# Changes to a minibinder against a Christiangramia CYTH domain

The target is a CYTH domain-containing protein from Christiangramia.

Target sequence: MFSSKEIRWFTKNEDKVISIWFSQKKIDFNNAATRTDFYLPLPGKEDIGIKLREGNIEIKHRIAEPEKGQFSKNTQGYFERYTKWSFSTPSDDLLTRQIIHEKRYDWLEVKKERMGLKLKEETNGKIDLLPIDRQIDYGCQIEYTRITINNRTWFTFGLEWFGEKELKVDSELLNDILGNTVFNIGSSMGYAEFLNKGIFKD

Starting binder: MISDVKVEVTLDLGDFPLIDLPFSSDEDPKEFIKETYEFKDFLKSLVDKGAIKSFKIIIKFKDDGKEKEITLKYSK

In silico complex, binder last:
């Protein structure tokens, strides 16, 4: 069982400021690995998400009311706290077959083209940027993802803090990533709420 | 000897059709059962918090070739 803190926004159009920031790190949608997640749609259940990813079923539960907060100079959002559990089988074809081929519960296919980095605190207190696949005890993941659902394209920017210590992300870094970007606070939500409320259909 | 472990998880969200999640593993059977009990504890916490109404886990396995079954369930 794992706990995390998250903040995330969904938009219909690509934010070029964020994309340029990643491209300066030689990361773009063309070199991002495509990942496909299957979400169980649970209408009206904004606090619980169930998904299949690479033979793992993840159950994610929002354990408190979202907290409104200032994220960067020009952007506010709702901070969310989650617990999650993954239950995996190395014989993942059985679960994938049941969900995809038998089509139980009309699972939503969500294709993700993910640009991401991990933030780690160095011994001098400075923040270091690591590849997203690096294993570290605690930190924060930054992600800008192009998602495709039922031939509709969306973009999502988000941060996820993980591990037992909550890394402080300095405002200068957040301001550099976003520049003058202003996300509508109404677009700040997690994947479960976004999918279960059908917002992706708009 | 324990072998052929299969796990069936049923979730009841209350206002939603029951959700059935079948699992199997080709790893160590005893380790798979142990992981299933840890998952049970997670699901119990979801019931206690009101996120789900109840759950049932059925663990089917063979012990020296004989079929055995364990049922774990919880509701508030």
């Amino acid at each position: 069982m794992f706990s995390s803190k998250e903040i995330r926004w969904f938009t219909k159009n690509e934010d070029k400021v964020i994309s340029i920031w990643f491209s300066q790190k030689k990361i773009d949608f063309n070199n991002a690995a495509t990942r496909t997640d299957f979400y169980l749609p649970l209408p009206g259940k904004e606090d619980i998400g169930i998904k299949l990813r690479e033979g793992n079923i993840e159950i994610k539960h929002r354990i408190a009311e979202p907290e409104k907060g200032q994220f960067s100079k020009n952007t506010q959002g709702y901070f969310e706290r989650y617990t999650k559990w993954s239950f995996s089988t190395p014989s993942d074809d059985l679960l994938t077959r049941q969900i995809i081929h038998e089509k139980r519960y009309d699972w939503l296919e969500v294709k993700k083209e993910r640009m991401g980095l991990k933030l780690k605190e160095e011994t001098n207190g400075k923040i270091d940027l690591l590849p997203i696949d690096r294993q570290i005890d605690y930190g924060c993941q930054i992600e800008y993802t192009r998602i495709t659902i039922n031939n509709r394209t969306w973009f999502t920017f988000g941060l996820e803090w993980f591990g037992e210590k909550e890394l402080k992300v300095d405002s200068e870094l957040l301001n550099d990533i976003l520049g003058n970007t202003v996300f509508n606070i109404g677009s700040s939500m997690g994947y479960a709420e976004f999918l279960n409320k059908g917002i992706f259909k708009d | 000897m324990i072998s052929d472990v299969k796990v069936e998880v049923t979730l009841d969200l209350g206002d939603f059709p029951l959700i059935d999640l079948p699992f199997s593993s080709d790893e160590d059977p005893k380790e798979f059962i142990k992981e299933t009990y840890e998952f049970k504890d997670f699901l119990k916490s979801l019931v206690d918090k009101g996120a789900i109404k109840s759950f049932k886990i059925i663990i089917k396995f063979k012990d020296d070739g004989k079929e055995k079954e364990i049922t774990l369930k919880y509701s508030k």

All structures and outcomes here are computed predictions, with no binding measurements behind them.

## The binder's strands and loops

The L11H mutant is predicted to destabilize the complex greatly relative to the starting design. Binder Leu11, on the first strand, only grazes target Ile50 and Ile59, and with histidine the binder has no reliable placement. A polar ring may fit poorly in these greasy surroundings or disturb the binder's fold.

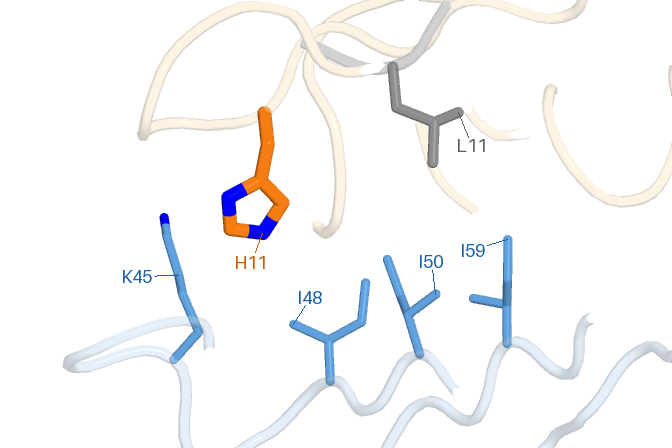
L11H, overlaid on the earlier pose near target Ile50 and Ile59, with the old side chain gray, the new one orange and target residues blue. The close-ups each come from a single predicted structure, whose polar contacts are dashed; only those that persist from model to model count as bonds in the text.

Combining L18I, L21F and F42K brings a large predicted destabilization. In the running best, binder Leu18 makes a backbone hydrogen bond to target Tyr105, Leu21 rests on target Trp107, and helix residue Phe42 lies against target Met1, Ile59, Lys84 and Trp85. The mutant's pose is uncertain. A charge in that largely nonpolar site is a plausible cause, though it is not tested alone.

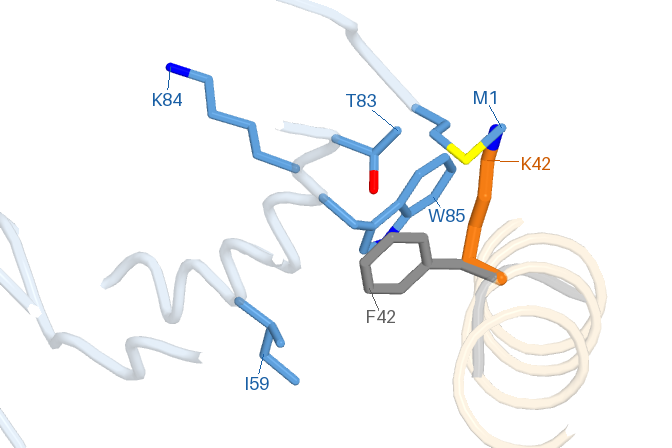
F42K, overlaid on the earlier pose near target Met1, Ile59 and Trp85.

With L21F and D26E, predicted stability is essentially unchanged, and the starting design remains the running best. Binder Phe21, on the second strand, keeps target Trp107 and also reaches Ile50 and Ile57. Binder Asp26 only brushes target Pro90 and Ser91, whereas Glu26 approaches the like charge of target Asp92. Better packing and repulsion may cancel, or both may matter little.

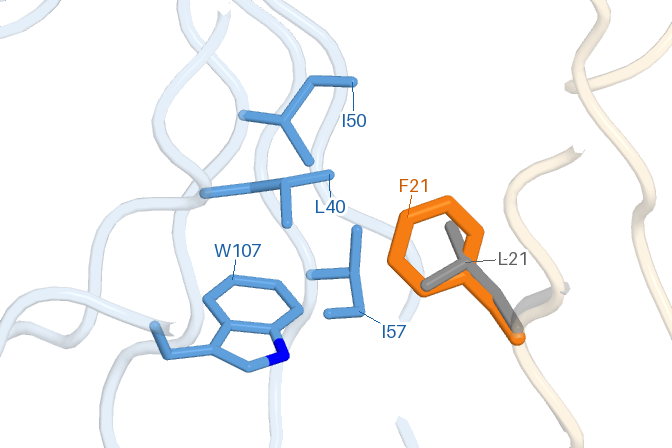
L21F with target Leu40, Ile50, Ile57 and Trp107.

The mutant carrying L21G, S24K and A51P is predicted to destabilize the complex severely. Glycine removes the side chain that meets target Trp107, lysine replaces a loop serine lightly touching target Thr89, and proline constrains the loop beside target His61. No dependable pose emerges to tell these effects apart.

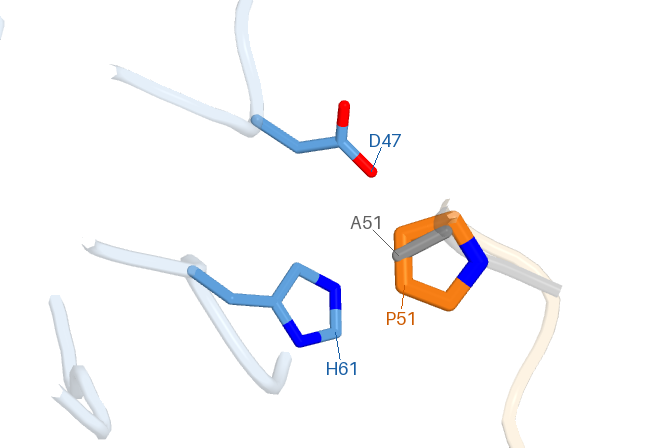
A51P, overlaid on the earlier pose near target Asp47 and His61.

## The helix and neighboring loops

F42Y together with A51H is predicted to leave the complex much less stable. Tyrosine adds a hydroxyl to the ring facing target Ile59 and Trp85, while histidine adds bulk where binder Ala51 meets target His61. Either could be responsible, and the mutant has no trustworthy pose to inspect.

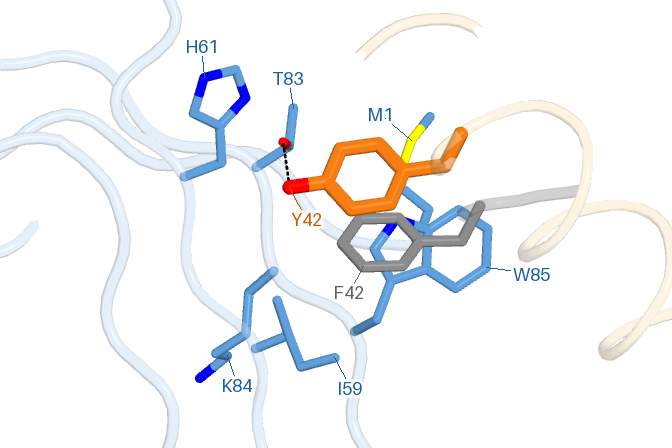
F42Y with target Met1, Ile59, His61 and Trp85.

On its own, F42M is predicted to destabilize the complex sharply. The binder loses its well-defined placement even though methionine is hydrophobic. This suggests that the site formed by target Met1, Ile59, Lys84 and Trp85 needs a broad, rigid ring that a flexible chain cannot replace.

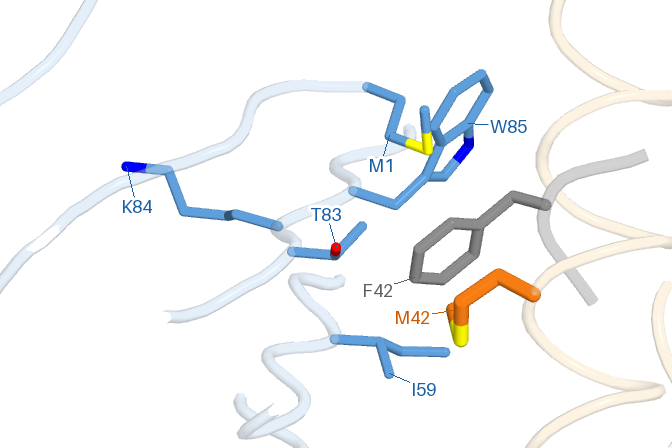
F42M with target Met1, Ile59, Lys84 and Trp85.

F32K, T36S and F39H jointly give a clear predicted destabilization. Binder Phe32 and Thr36 both lean on target Phe87, and neither replacement holds a lasting contact. Binder His39 hydrogen-bonds to target Trp85 and touches Phe87, but gives up Ile59, while binder Phe42 loses target Lys84. The new hydrogen bond apparently cannot repay the lost nonpolar cover.

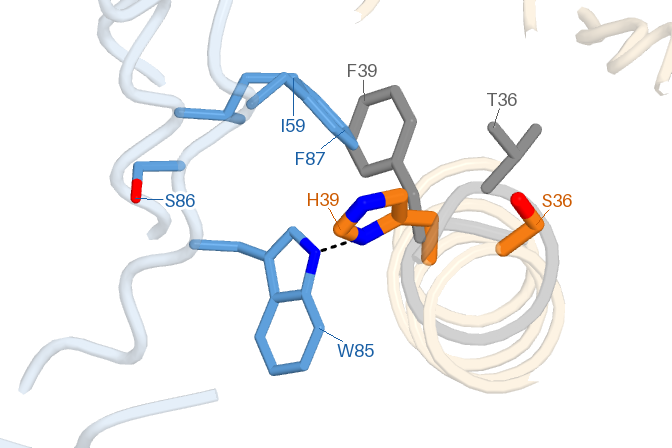
F39H and T36S with target Ile59, Trp85 and Phe87.

For E27F, L46A and A51K, the prediction is a far less stable complex. Binder Glu27 has no persistent target partner, but helix residue Leu46 and loop residue Ala51 both touch target His61. Shortening one and lengthening the other may spoil that fit, although the pose is too uncertain to tell.

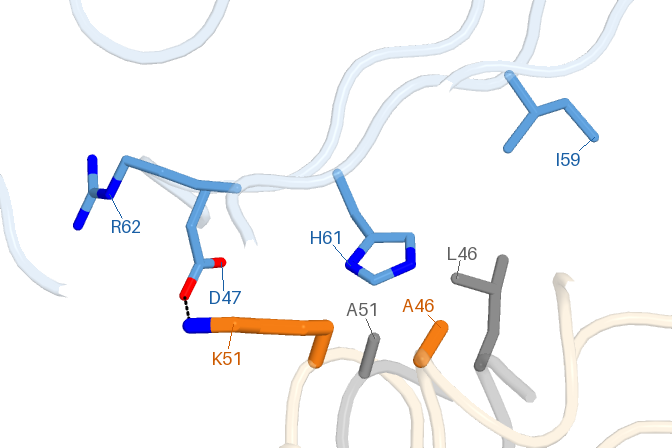
A51K and L46A with target Asp47, Ile59 and His61.

Pairing L13H with F39Y is predicted to destabilize the complex heavily. In the running best, binder Leu13 sits against target Leu42, with a backbone hydrogen bond to Lys45, and binder Phe39 covers target Ile59 and Trp85. Both changes bring polar groups into nonpolar contacts, which may explain why no convincing pose is found.

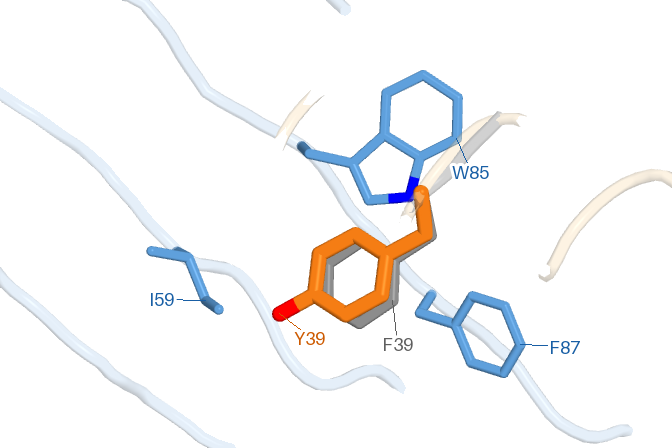
F39Y, overlaid on the earlier pose near target Ile59, Trp85 and Phe87.

## The second strand and the helix face

D20T with F23L is predicted to stabilize the complex, and this mutant becomes the running best. Binder Asp20 has a salt bridge to target Arg104 and a backbone hydrogen bond to Tyr105; Thr20 has neither and just skims Leu95. Binder Leu23 keeps target Phe87 but lets go of Ile57 and Thr89.

Meanwhile, binder Leu13, Leu21 and Pro22 gain target Ile50, Ile57 and Pro90, respectively. The strand may settle more snugly, but neither change can be credited alone.

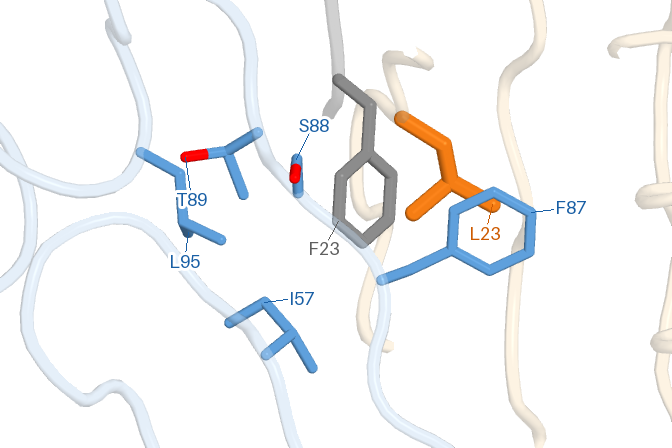
F23L with target Ile57, Phe87 and Thr89.

Adding F42W is predicted to stabilize the complex further, so it is carried forward. Like the phenylalanine, binder Trp42 contacts target Met1, Ile59, Thr83 and Trp85. It trades Lys84 for His61 and adds a hydrogen bond to Thr83. The indole plausibly supplies the flat surface that methionine lacks, along with a well-placed donor.

Elsewhere, binder Thr20 recovers the backbone bond to target Tyr105, binder Pro22 and Glu35 gain target Ile99 and Phe87, respectively, and binder Leu13 loses target Ile50.

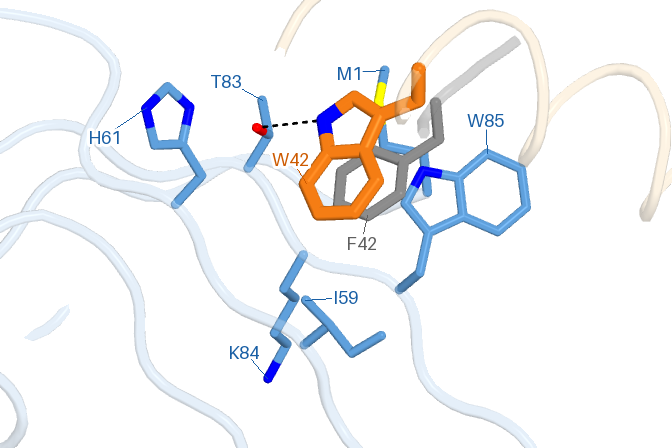
F42W with target Met1, Ile59, His61, Thr83 and Trp85.

## The contact loops and the patch around target Phe87

Against this running best, F16W plus S24L is predicted to destabilize the complex substantially. Binder Trp16 keeps the phenylalanine's partners, target Leu42, Pro43 and Lys45. Binder Ser24 hydrogen-bonds to the backbone of target Ser88 through both its own backbone and its hydroxyl, and touches Pro90, whereas Leu24 merely rests on Thr89. Losing that polar anchor is the likelier cause.

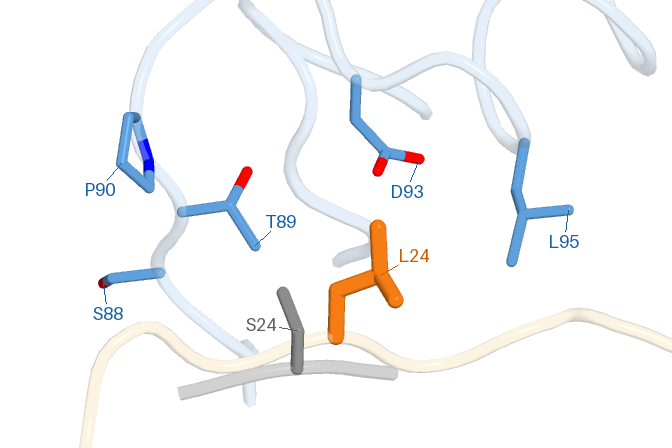
S24L with target Ser88, Thr89 and Pro90.

A large predicted destabilization follows L13E and P22A. Binder Glu13 still touches target Leu42, but sets a charge against a nonpolar side chain. Binder Pro22 spans target Pro90, Leu95, Thr96 and Ile99, of which Ala22 retains only Pro90. Binder Phe16 also loses target Lys45, and binder Thr20 its bond to target Tyr105. Both changes probably erode hydrophobic packing.

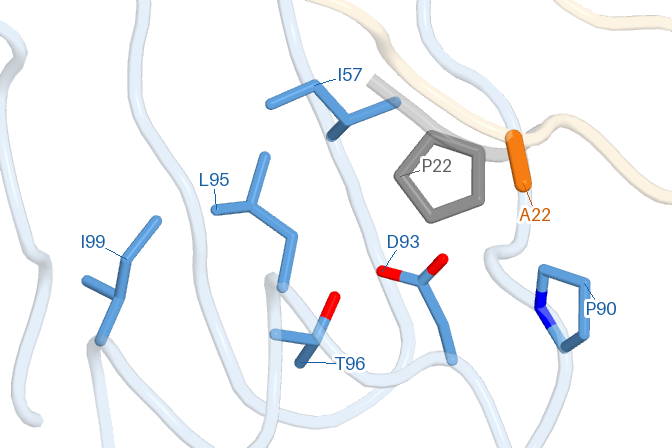
P22A with target Pro90, Leu95, Thr96 and Ile99.

The K34E, T36L and K53E mutant is predicted to stabilize the complex and takes over as the running best. Binder Thr36 has by now no stable contact, while Leu36 reaches target Phe87. Positions 34 and 53 stay clear of the target before and after.

Leucine suits both a helix and an aromatic neighbor, but the charge reversals may also contribute. The gain comes despite binder Thr20 losing target Tyr105 and binder Pro22 losing target Leu95 and Ile99.

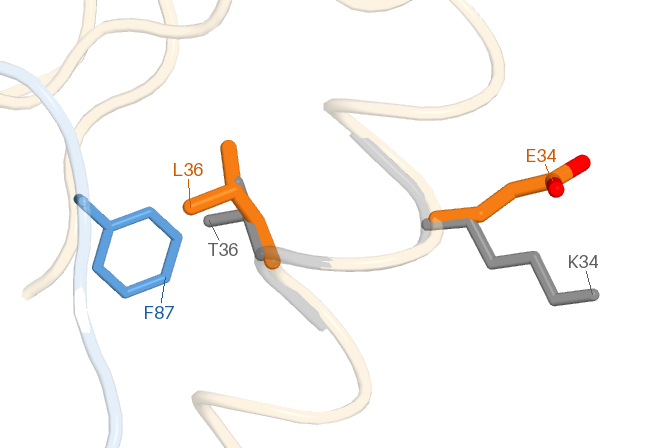
T36L and K34E with target Phe87.

Together, F16L, S24Q and F39L are predicted to make the complex far less stable. Binder Leu16 no longer reaches target Lys45, and binder Leu39 keeps target Trp85 and Phe87 but loses Ile59. Binder Gln24 preserves the backbone pairing with target Ser88 and a bond to the Thr89 backbone, but lacks serine's side-chain bond to Ser88. Binder Ala51 also loses its backbone bond to target Lys45. These losses may add up.

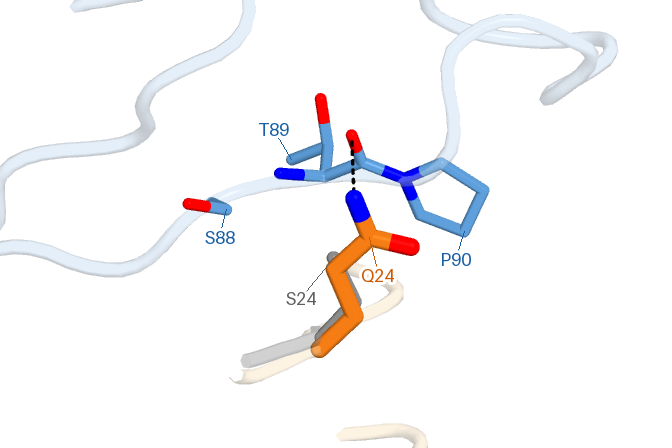
S24Q with target Ser88, Thr89 and Pro90.

F32Y with F39K is predicted to destabilize the complex strongly. Binder Tyr32 drops the contact with target Phe87. Binder Lys39 stays on target Trp85 and Phe87 and bonds to the Ser86 backbone, but leaves Ile59.

Binder Glu35 loses target Trp85 and Phe87, and binder Ser24 its side-chain bond to target Ser88. New contacts from binder Trp42 to target Lys84 and binder Lys49 to target His61 seem too little compensation.

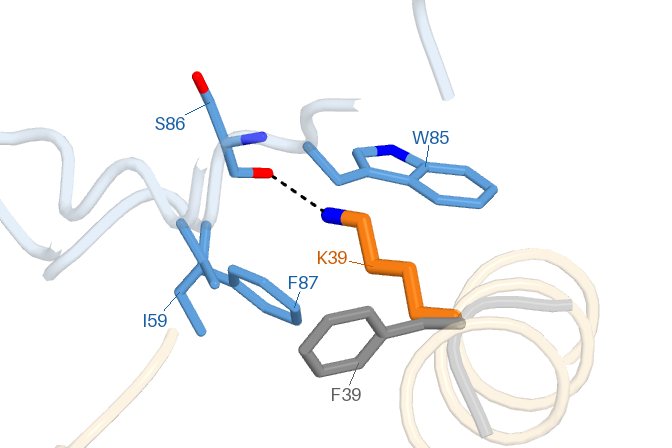
F39K with target Ile59, Trp85, Ser86 and Phe87.

## What the target wants

The best design overall carries D20T, F23L, K34E, T36L, F42W and K53E. It has a confidently modelled interface and is predicted to form a far more stable complex than the start.

Final binder: MISDVKVEVTLDLGDFPLITLPLSSDEDPKEFIEELYEFKDWLKSLVDKGAIESFKIIIKFKDDGKEKEITLKYSK

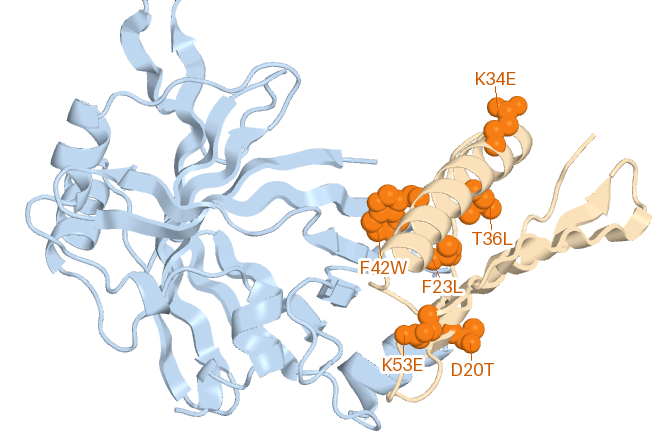
The final complex, with the target pale blue, the binder pale orange and the changed side chains as orange spheres.

The predictions favor a hydrophobic helix face over target Ile59, Trp85 and Phe87. Binder position 42 does best with tryptophan, which also hydrogen-bonds to target Thr83. Phe39 is worth keeping, since every mutant replacing it fares worse, though always alongside other changes. Binder Leu23, Phe32 and Leu36 cover target Phe87.

Around this core, the models favor nonpolar binder residues: Leu13 and Phe16 at target Leu42, leucine or possibly phenylalanine at position 21 against target Ile57 and Trp107, Pro22 at target Pro90, and Leu46 with a small Ala51 at target His61. Binder Ser24 supplies a compact polar anchor to the backbone of target Ser88 and Thr89, while the salt bridge to target Arg104 appears dispensable.

The predictions argue against histidine at binder position 11 and methionine at 42. Less directly, they discourage polar or charged groups at 13, 32 and 39, lysine at 42, trimming 21 or 22, and enlarging 24 or 51.